The target is a conserved domain protein from Methylococcus.

Target sequence: MKIKLLAGAALGISLAAAADDPARCYNIRDPDLRNACLADTRGDKSRCYSIQDPDAKQLCLARLTGDKSRCYNVRDKDLRAACLAGMGR

Starting minibinder sequence: MSAALLVIVALYFKEARKGKTKEEILNLYKDDLTKFDIKTYRSFVKQLEELIEKMKKKGVKTKLAKAKVELLEFLRSFFKKKAEKKEQ

Co-folded model of the target and the binder:
Amino acid sequence: MKIKLLAGAALGISLAAAADDPARCYNIRDPDLRNACLADTRGDKSRCYSIQDPDAKQLCLARLTGDKSRCYNVRDKDLRAACLAGMGR
Amino acid sequence: MSAALLVIVALYFKEARKGKTKEEILNLYKDDLTKFDIKTYRSFVKQLEELIEKMKKKGVKTKLAKAKVELLEFLRSFFKKKAEKKEQ
Repeated sequence: MKIKLLAGAALGISLAAAADDPARCYNIRDPDLRNACLADTRGDKSRCYSIQDPDAKQLCLARLTGDKSRCYNVRDKDLRAACLAGMGR
Repeated sequence: MSAALLVIVALYFKEARKGKTKEEILNLYKDDLTKFDIKTYRSFVKQLEELIEKMKKKGVKTKLAKAKVELLEFLRSFFKKKAEKKEQ
């Protein structure tokens, strides 16, 4: 039982998200979308705090921090459910 | 689901609660929605398909729930066209 360590597990994640250029986010005019784009591409939760829409902010923070408790601050029930399911378990 | 897609959907649902049509909402954000790359569009399509399926399994009984599903399907179609167009 000596090969359960999968050295290649990180490969796909970095290519999918990090390969997207954060500079592309600055072409987005809506500030909430721009900050969400930057949060995703840089892994930077501080950008979530600049989002003004309350549900969007909490969804961003929940995603970037892995903090399921933030999902319960989302007022829209369908987005709250998606948040809880997307955090896993 | 990526933070960007979650925020897109949150903004769409907000505008739908104001009574805007799916076409009006797309028009508000259309230019910004063109700023993603093909890998992101493909990811958005897959994530939206999963969300739409989960919402339909819960039952689409209210007019708001129906409107939300219609918005998501419209958005998925938009991103799918973007993913296909760039593959040419």

All structures here are computed, and each edit's effect is inferred from the modelled interface rather than measured.

## Glutamates in helix 2

What happens when D31E and D32E lengthen two acidic binder side chains? The candidate is a poorer predicted binder, so the starting design remains the current lead. Glu31 loses the salt bridge to target Arg29. Glu32 still hydrogen-bonds to the target backbone at Asp30, but no longer at Arg29, suggesting that this loop suits aspartate's shorter reach.

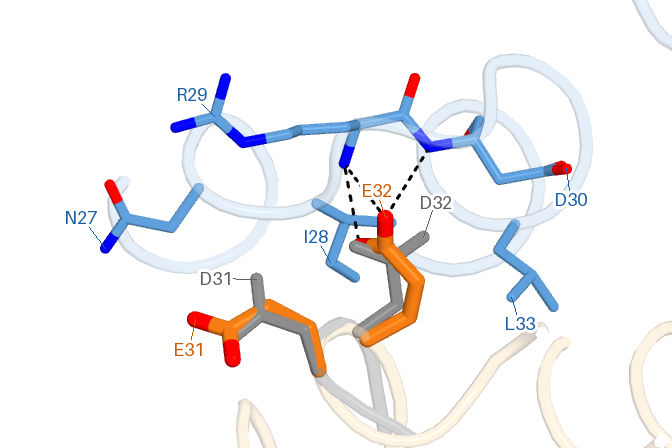
D31E and D32E are shown near target Arg29 and Asp30, with old side chains gray, new ones orange and target residues blue. Each close-up shows one of several predicted models, with close polar atoms joined by dashes; the text counts only contacts that most of the models share.

## Positions 36 and 58

Do the conservative edits F36Y, in a loop, and R58's introduction by K58R, in helix 3, matter? Their predicted effect is positive, and both carry forward. Tyr36 rests against target Ile28 as phenylalanine did, while Arg58 lacks lysine's salt bridge to target Asp78. Binder Tyr29 gains contact with target Leu33 as binder Val7 loses it. These shifts do not clearly explain the gain.

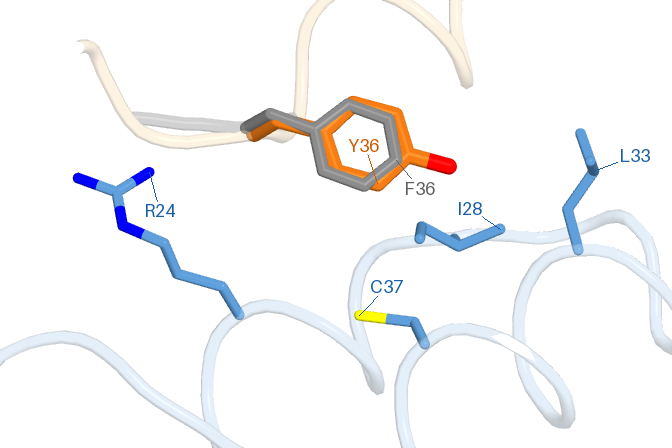
F36Y appears with target Arg24, Ile28 and Leu33.

## Positions 54 and 73

What follows from K54F in helix 3 and E73K in helix 4? This candidate ranks better and becomes the current lead. Lys54 only grazed target Ala85, whereas Phe54 covers target Ala81, Ala82, Ala85 and Met87. Position 73 has no lasting contact either way, so burying this nonpolar patch is the likelier cause, though the edits are not separated here.

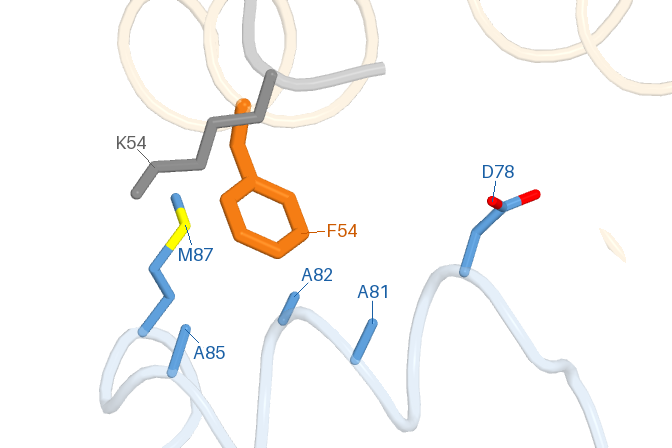
K54F is shown with target Ala81, Ala82, Ala85 and Met87.

## Exchanging similar residues

Can T40S, R58K and K68R improve on that? The result is less likely to bind, by the model. In the current lead, Arg58 now pairs with target Asp78, and Lys58 does likewise. Arg68 in helix 4 preserves the bridges to target Asp76 and Asp78, and Ser40 merely brushes target Asp20, leaving the decline unexplained.

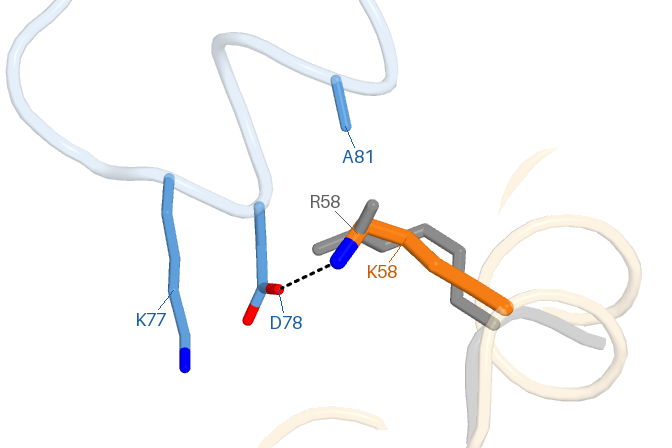
R58K is drawn beside target Lys77, Asp78 and Ala81.

## A leucine and a hydroxyl

How does the loop edit D37L fare alongside F54Y? The pair is predicted to diminish binding. Leu37 removes a like charge near target Asp20, and Tyr54 keeps the ring's contacts while hydrogen-bonding to the backbone of target Ala81. Both look helpful, so added contacts alone are an unreliable guide.

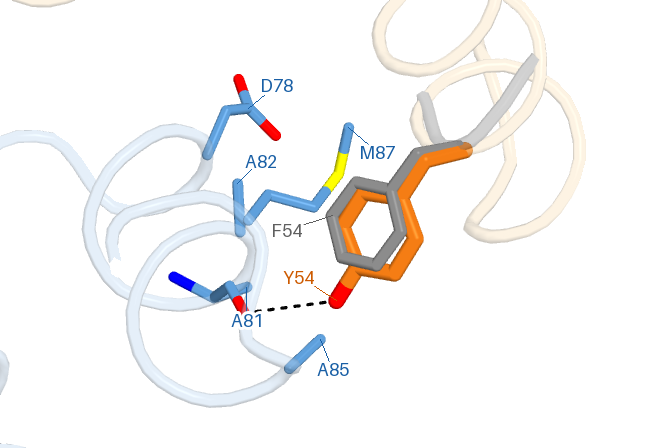
F54Y appears with target Ala81, Ala85 and Met87.

## Edits across three helices

What do V7L, Y29F and R58Y do together? They make a far poorer predicted binder. In helix 1, Leu7 adds target Leu33 to valine's contacts with target Asp32, Ala36 and Ala56, possibly crowding the site. Phe29 scarcely reaches Leu33, which tyrosine lay against, and Tyr58 gives up target Asp78 and Ala81. No single edit can be blamed.

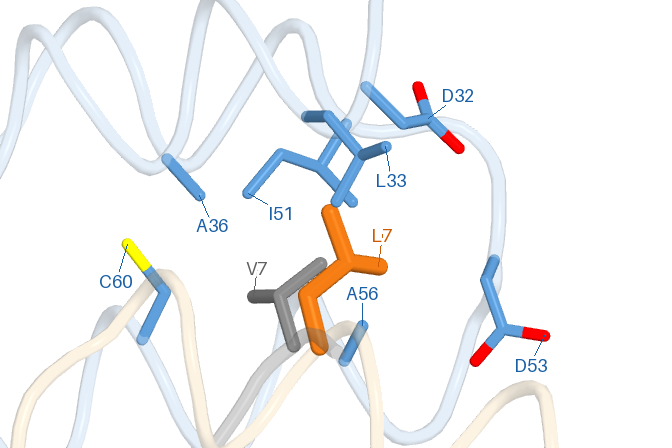
V7L is shown among target Leu33, Ala36 and Ala56.

## Positions 3 and 51

How about A3E in helix 1 with L51I in helix 3? The candidate ranks worse. Ala3 nestles against target Cys60 and makes a backbone hydrogen bond to target Asp40. Glu3 loses both, perhaps because it is larger and repelled by that aspartate. Ile51 retains leucine's contact with target Met87, though binder Met1 lets go of it.

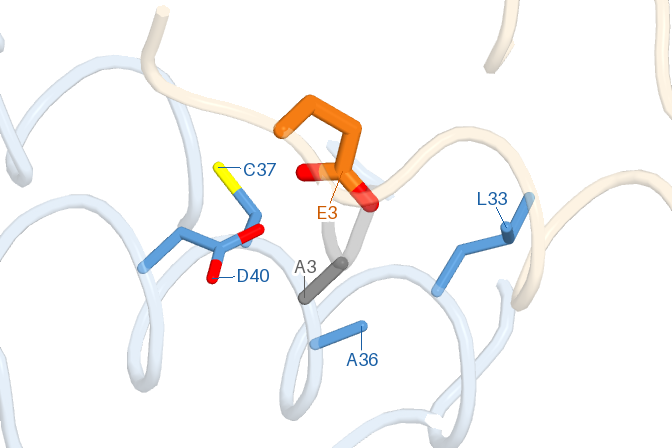
A3E is shown near target Ala36 and Asp40, with the old binder laid onto the new pose.

## Along helices 3 and 4

Would E49K, L71A and K86L make a difference? They are predicted to boost binding, and all three enter the current lead. None of these positions steadily touches the target before or after. In helix 1, however, Ala10 gains contact with target Asp55 and Phe13 with target Asp76, so the effect may be indirect, through the binder's fold.

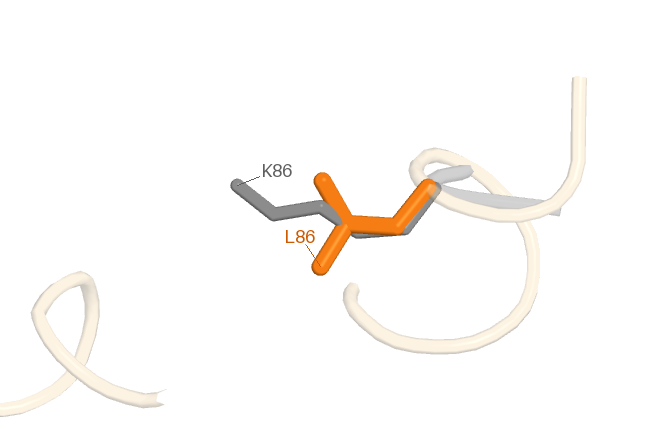
K86L is shown with no target residue close enough to draw.

## Reworking helix 1

How does the design respond to A3W, V7N and V9L? The predicted effect is negative. Trp3 lies against target Asp40 and Arg63 but forfeits alanine's backbone hydrogen bond and its contact with target Cys60. Asn7 trades some of valine's packing for hydrogen bonds, while Leu9, like valine, only skims target Leu79. Binder Met1 loses its hold on target Arg63 and Met87, suggesting a displaced helix tip.

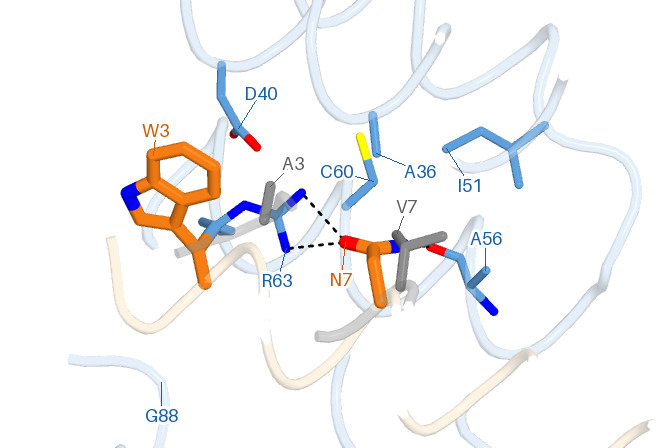
V7N and A3W appear with target Ala36, Asp40, Ala56 and Arg63.

## Two hydrophobic replacements

What comes of combining V9W with the loop edit K35L? This candidate ranks worse than the current lead. Trp9 reaches target Leu79 and Ala82, and Leu35 keeps lysine's contacts with target Asn27 and Ile28. However, binder Lys14 loses its salt bridge to target Asp53, which may outweigh the extra packing.

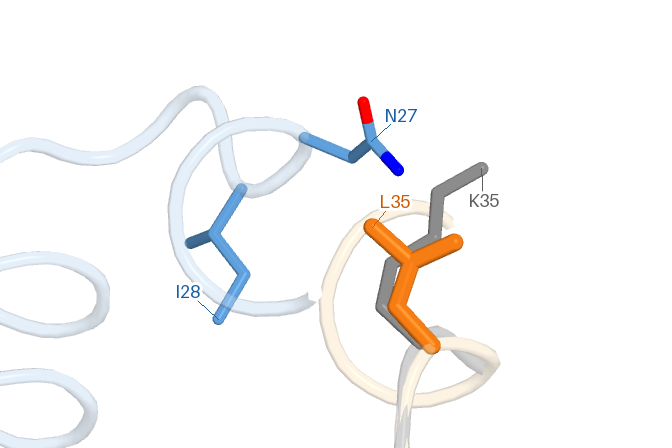
K35L is drawn beside target Asn27 and Ile28.

## Positions 36 and 54

Where do Y36F and F54V leave the design? By the model, it is less likely to bind. Phe36 still meets target Ile28, but Val54 loses the whole target patch of Ala81, Ala82, Ala85 and Met87. Valine is probably too short, although removing the hydroxyl at 36 could also contribute.

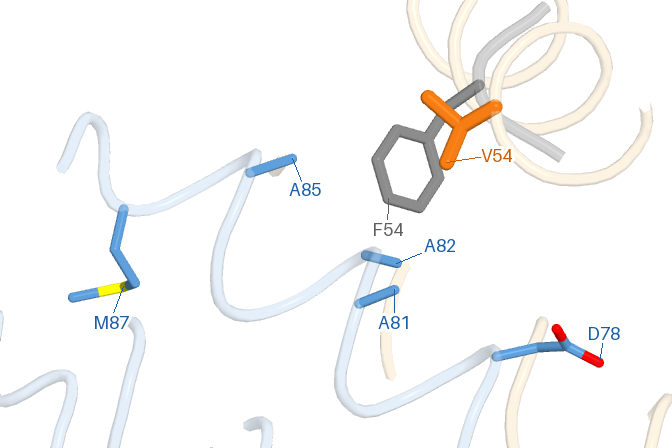
F54V is shown with target Ala81, Ala82, Ala85 and Met87.

## Reversing a loop charge

Does K35E, together with R58K, shift the prediction? It ranks about the same, and the current lead stays. Glu35 touches target Asn27 and Ile28 just as lysine does, suggesting that the sign of this charge matters little. Lys58 preserves arginine's contacts with target Asp78 and Ala81.

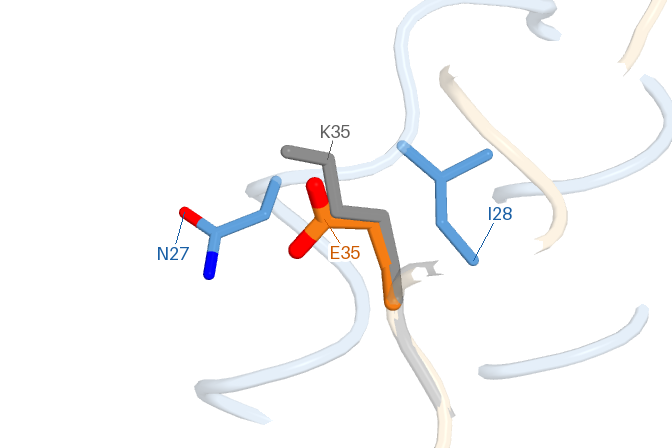
K35E appears next to target Asn27 and Ile28.

## Redistributing bulk

What if A3M enlarges one side chain while Y29L and L51A shrink two? The predicted effect is strongly negative. Met3 keeps alanine's contacts and adds target Arg63 and Leu64, but Leu29 has only a glancing contact with target Leu33. Ala51 and binder Met1 both lose target Met87. Uncovering these nonpolar residues is a plausible cost, though the edits' shares are unknown.

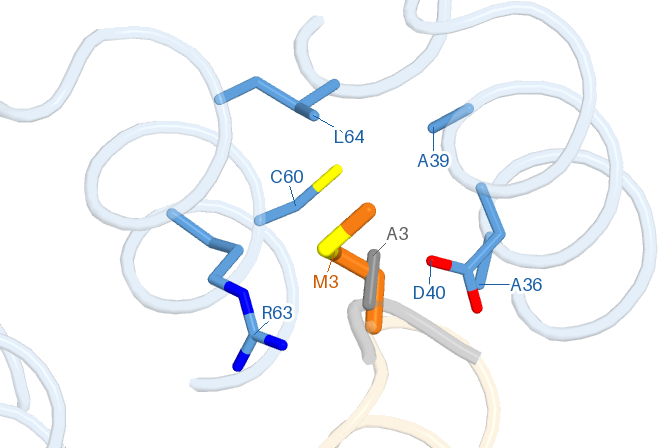
A3M is shown among target Asp40, Cys60, Arg63 and Leu64.

## Two loop positions

How do S2K and D37S compare with the current lead? Predicted binding is essentially unchanged, and neither is kept. Lys2, like serine, hardly reaches target Asp40 and Arg63. Ser37 stays against target Arg24 and, along with binder Thr40, gains a hydrogen bond to target Asp20. Such bonds may only replace ones made with water.

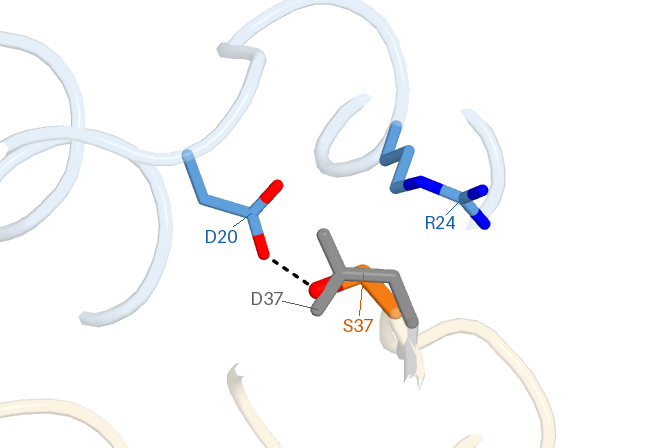
D37S is drawn with target Asp20 and Arg24.

## A pair of valines

What is the effect of I8V and R58V? The candidate ranks about level with the current lead, which is retained. Val8 in helix 1 still reaches target Leu33. Val58 loses the salt bridge to target Asp78, which seems dispensable, perhaps because binder Lys68 also pairs with that aspartate.

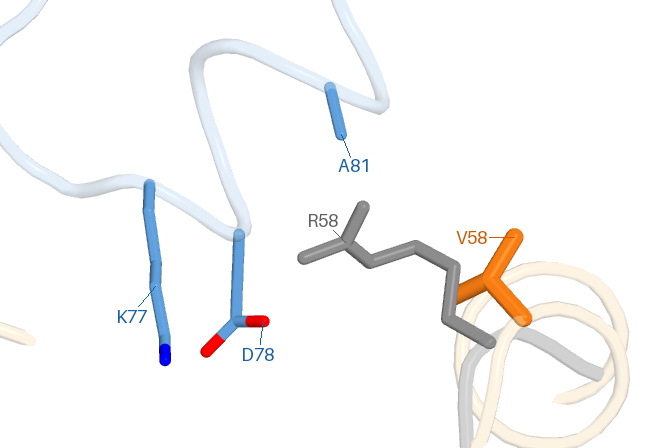
R58V appears with target Lys77, Asp78 and Ala81.

## A pair of amides

And if I8N and D32Q introduce amides? The outcome is a poorer predicted binder. Asn8 still touches target Leu33, but offers a polar group to a greasy side chain. Gln32 keeps the hydrogen bonds to the target backbone at Arg29 and Asp30, yet loses target Ile28. Either change could be responsible.

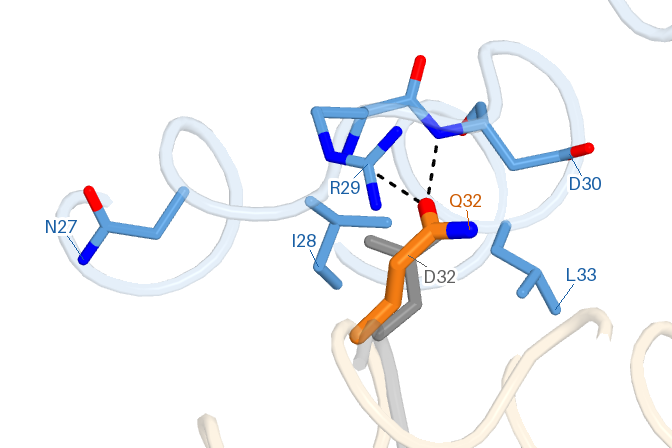
D32Q is shown beside target Ile28, Arg29 and Asp30.

## Neighbours in helix 3

What do E50A and L51I bring? Their predicted effect is neutral, so neither carries forward. Position 50 stays at the fringe of target Met87, while Ile51 lies against it as leucine does. This tolerance suggests that A3E drove the earlier decline when paired with L51I.

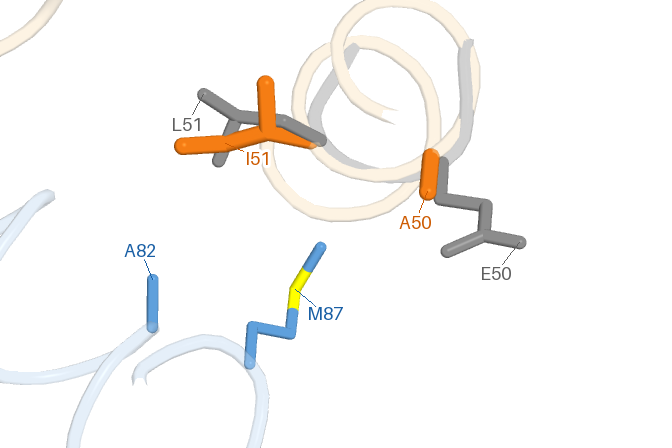
L51I and E50A appear with target Ala82 and Met87.

## What the target wants

The best design carries F36Y, E49K, K54F, K58R, L71A, E73K and K86L. It ranks far better than the start, and its interface is predicted with confidence.

Final sequence: MSAALLVIVALYFKEARKGKTKEEILNLYKDDLTKYDIKTYRSFVKQLKELIEFMKKRGVKTKLAKAKVEALKFLRSFFKKKAEKLEQ

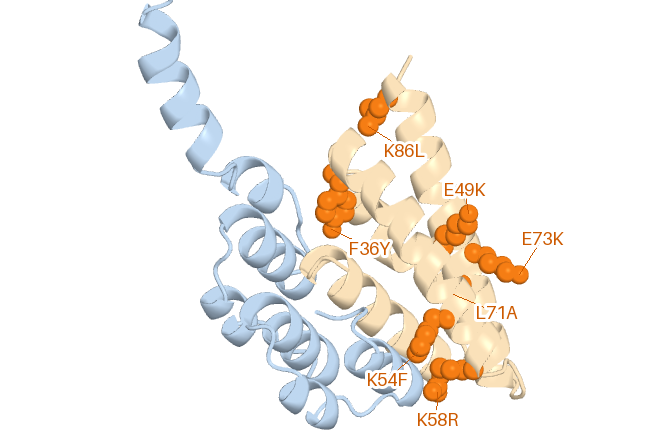
The final complex shows the target in pale blue and the binder in pale orange, with side chains that differ from the start as orange spheres.

The predictions favor a first helix with small Ala3 against target Cys60, compact Val7 against target Ala36 and Ala56, and a nonpolar residue at 8 beside target Leu33. They also favor Tyr29 on Leu33, and binder Asp32 and Tyr36 along the target's Ile28 to Asp30 loop. In helix 3, Phe54 covers the alanine-rich patch, with leucine or isoleucine at 51 on target Met87. Positive Lys14, Arg17 and Lys68 meet target Asp53, Asp76 and Asp78, whereas position 58 can do without its charge.

Judging from combined edits, the predictions disfavor bulk or negative charge at binder position 3, larger or polar residues at 7, longer ones at 32, and much smaller ones at 51 or 54. Extra hydrogen bonds to target Asp20 show no predicted benefit.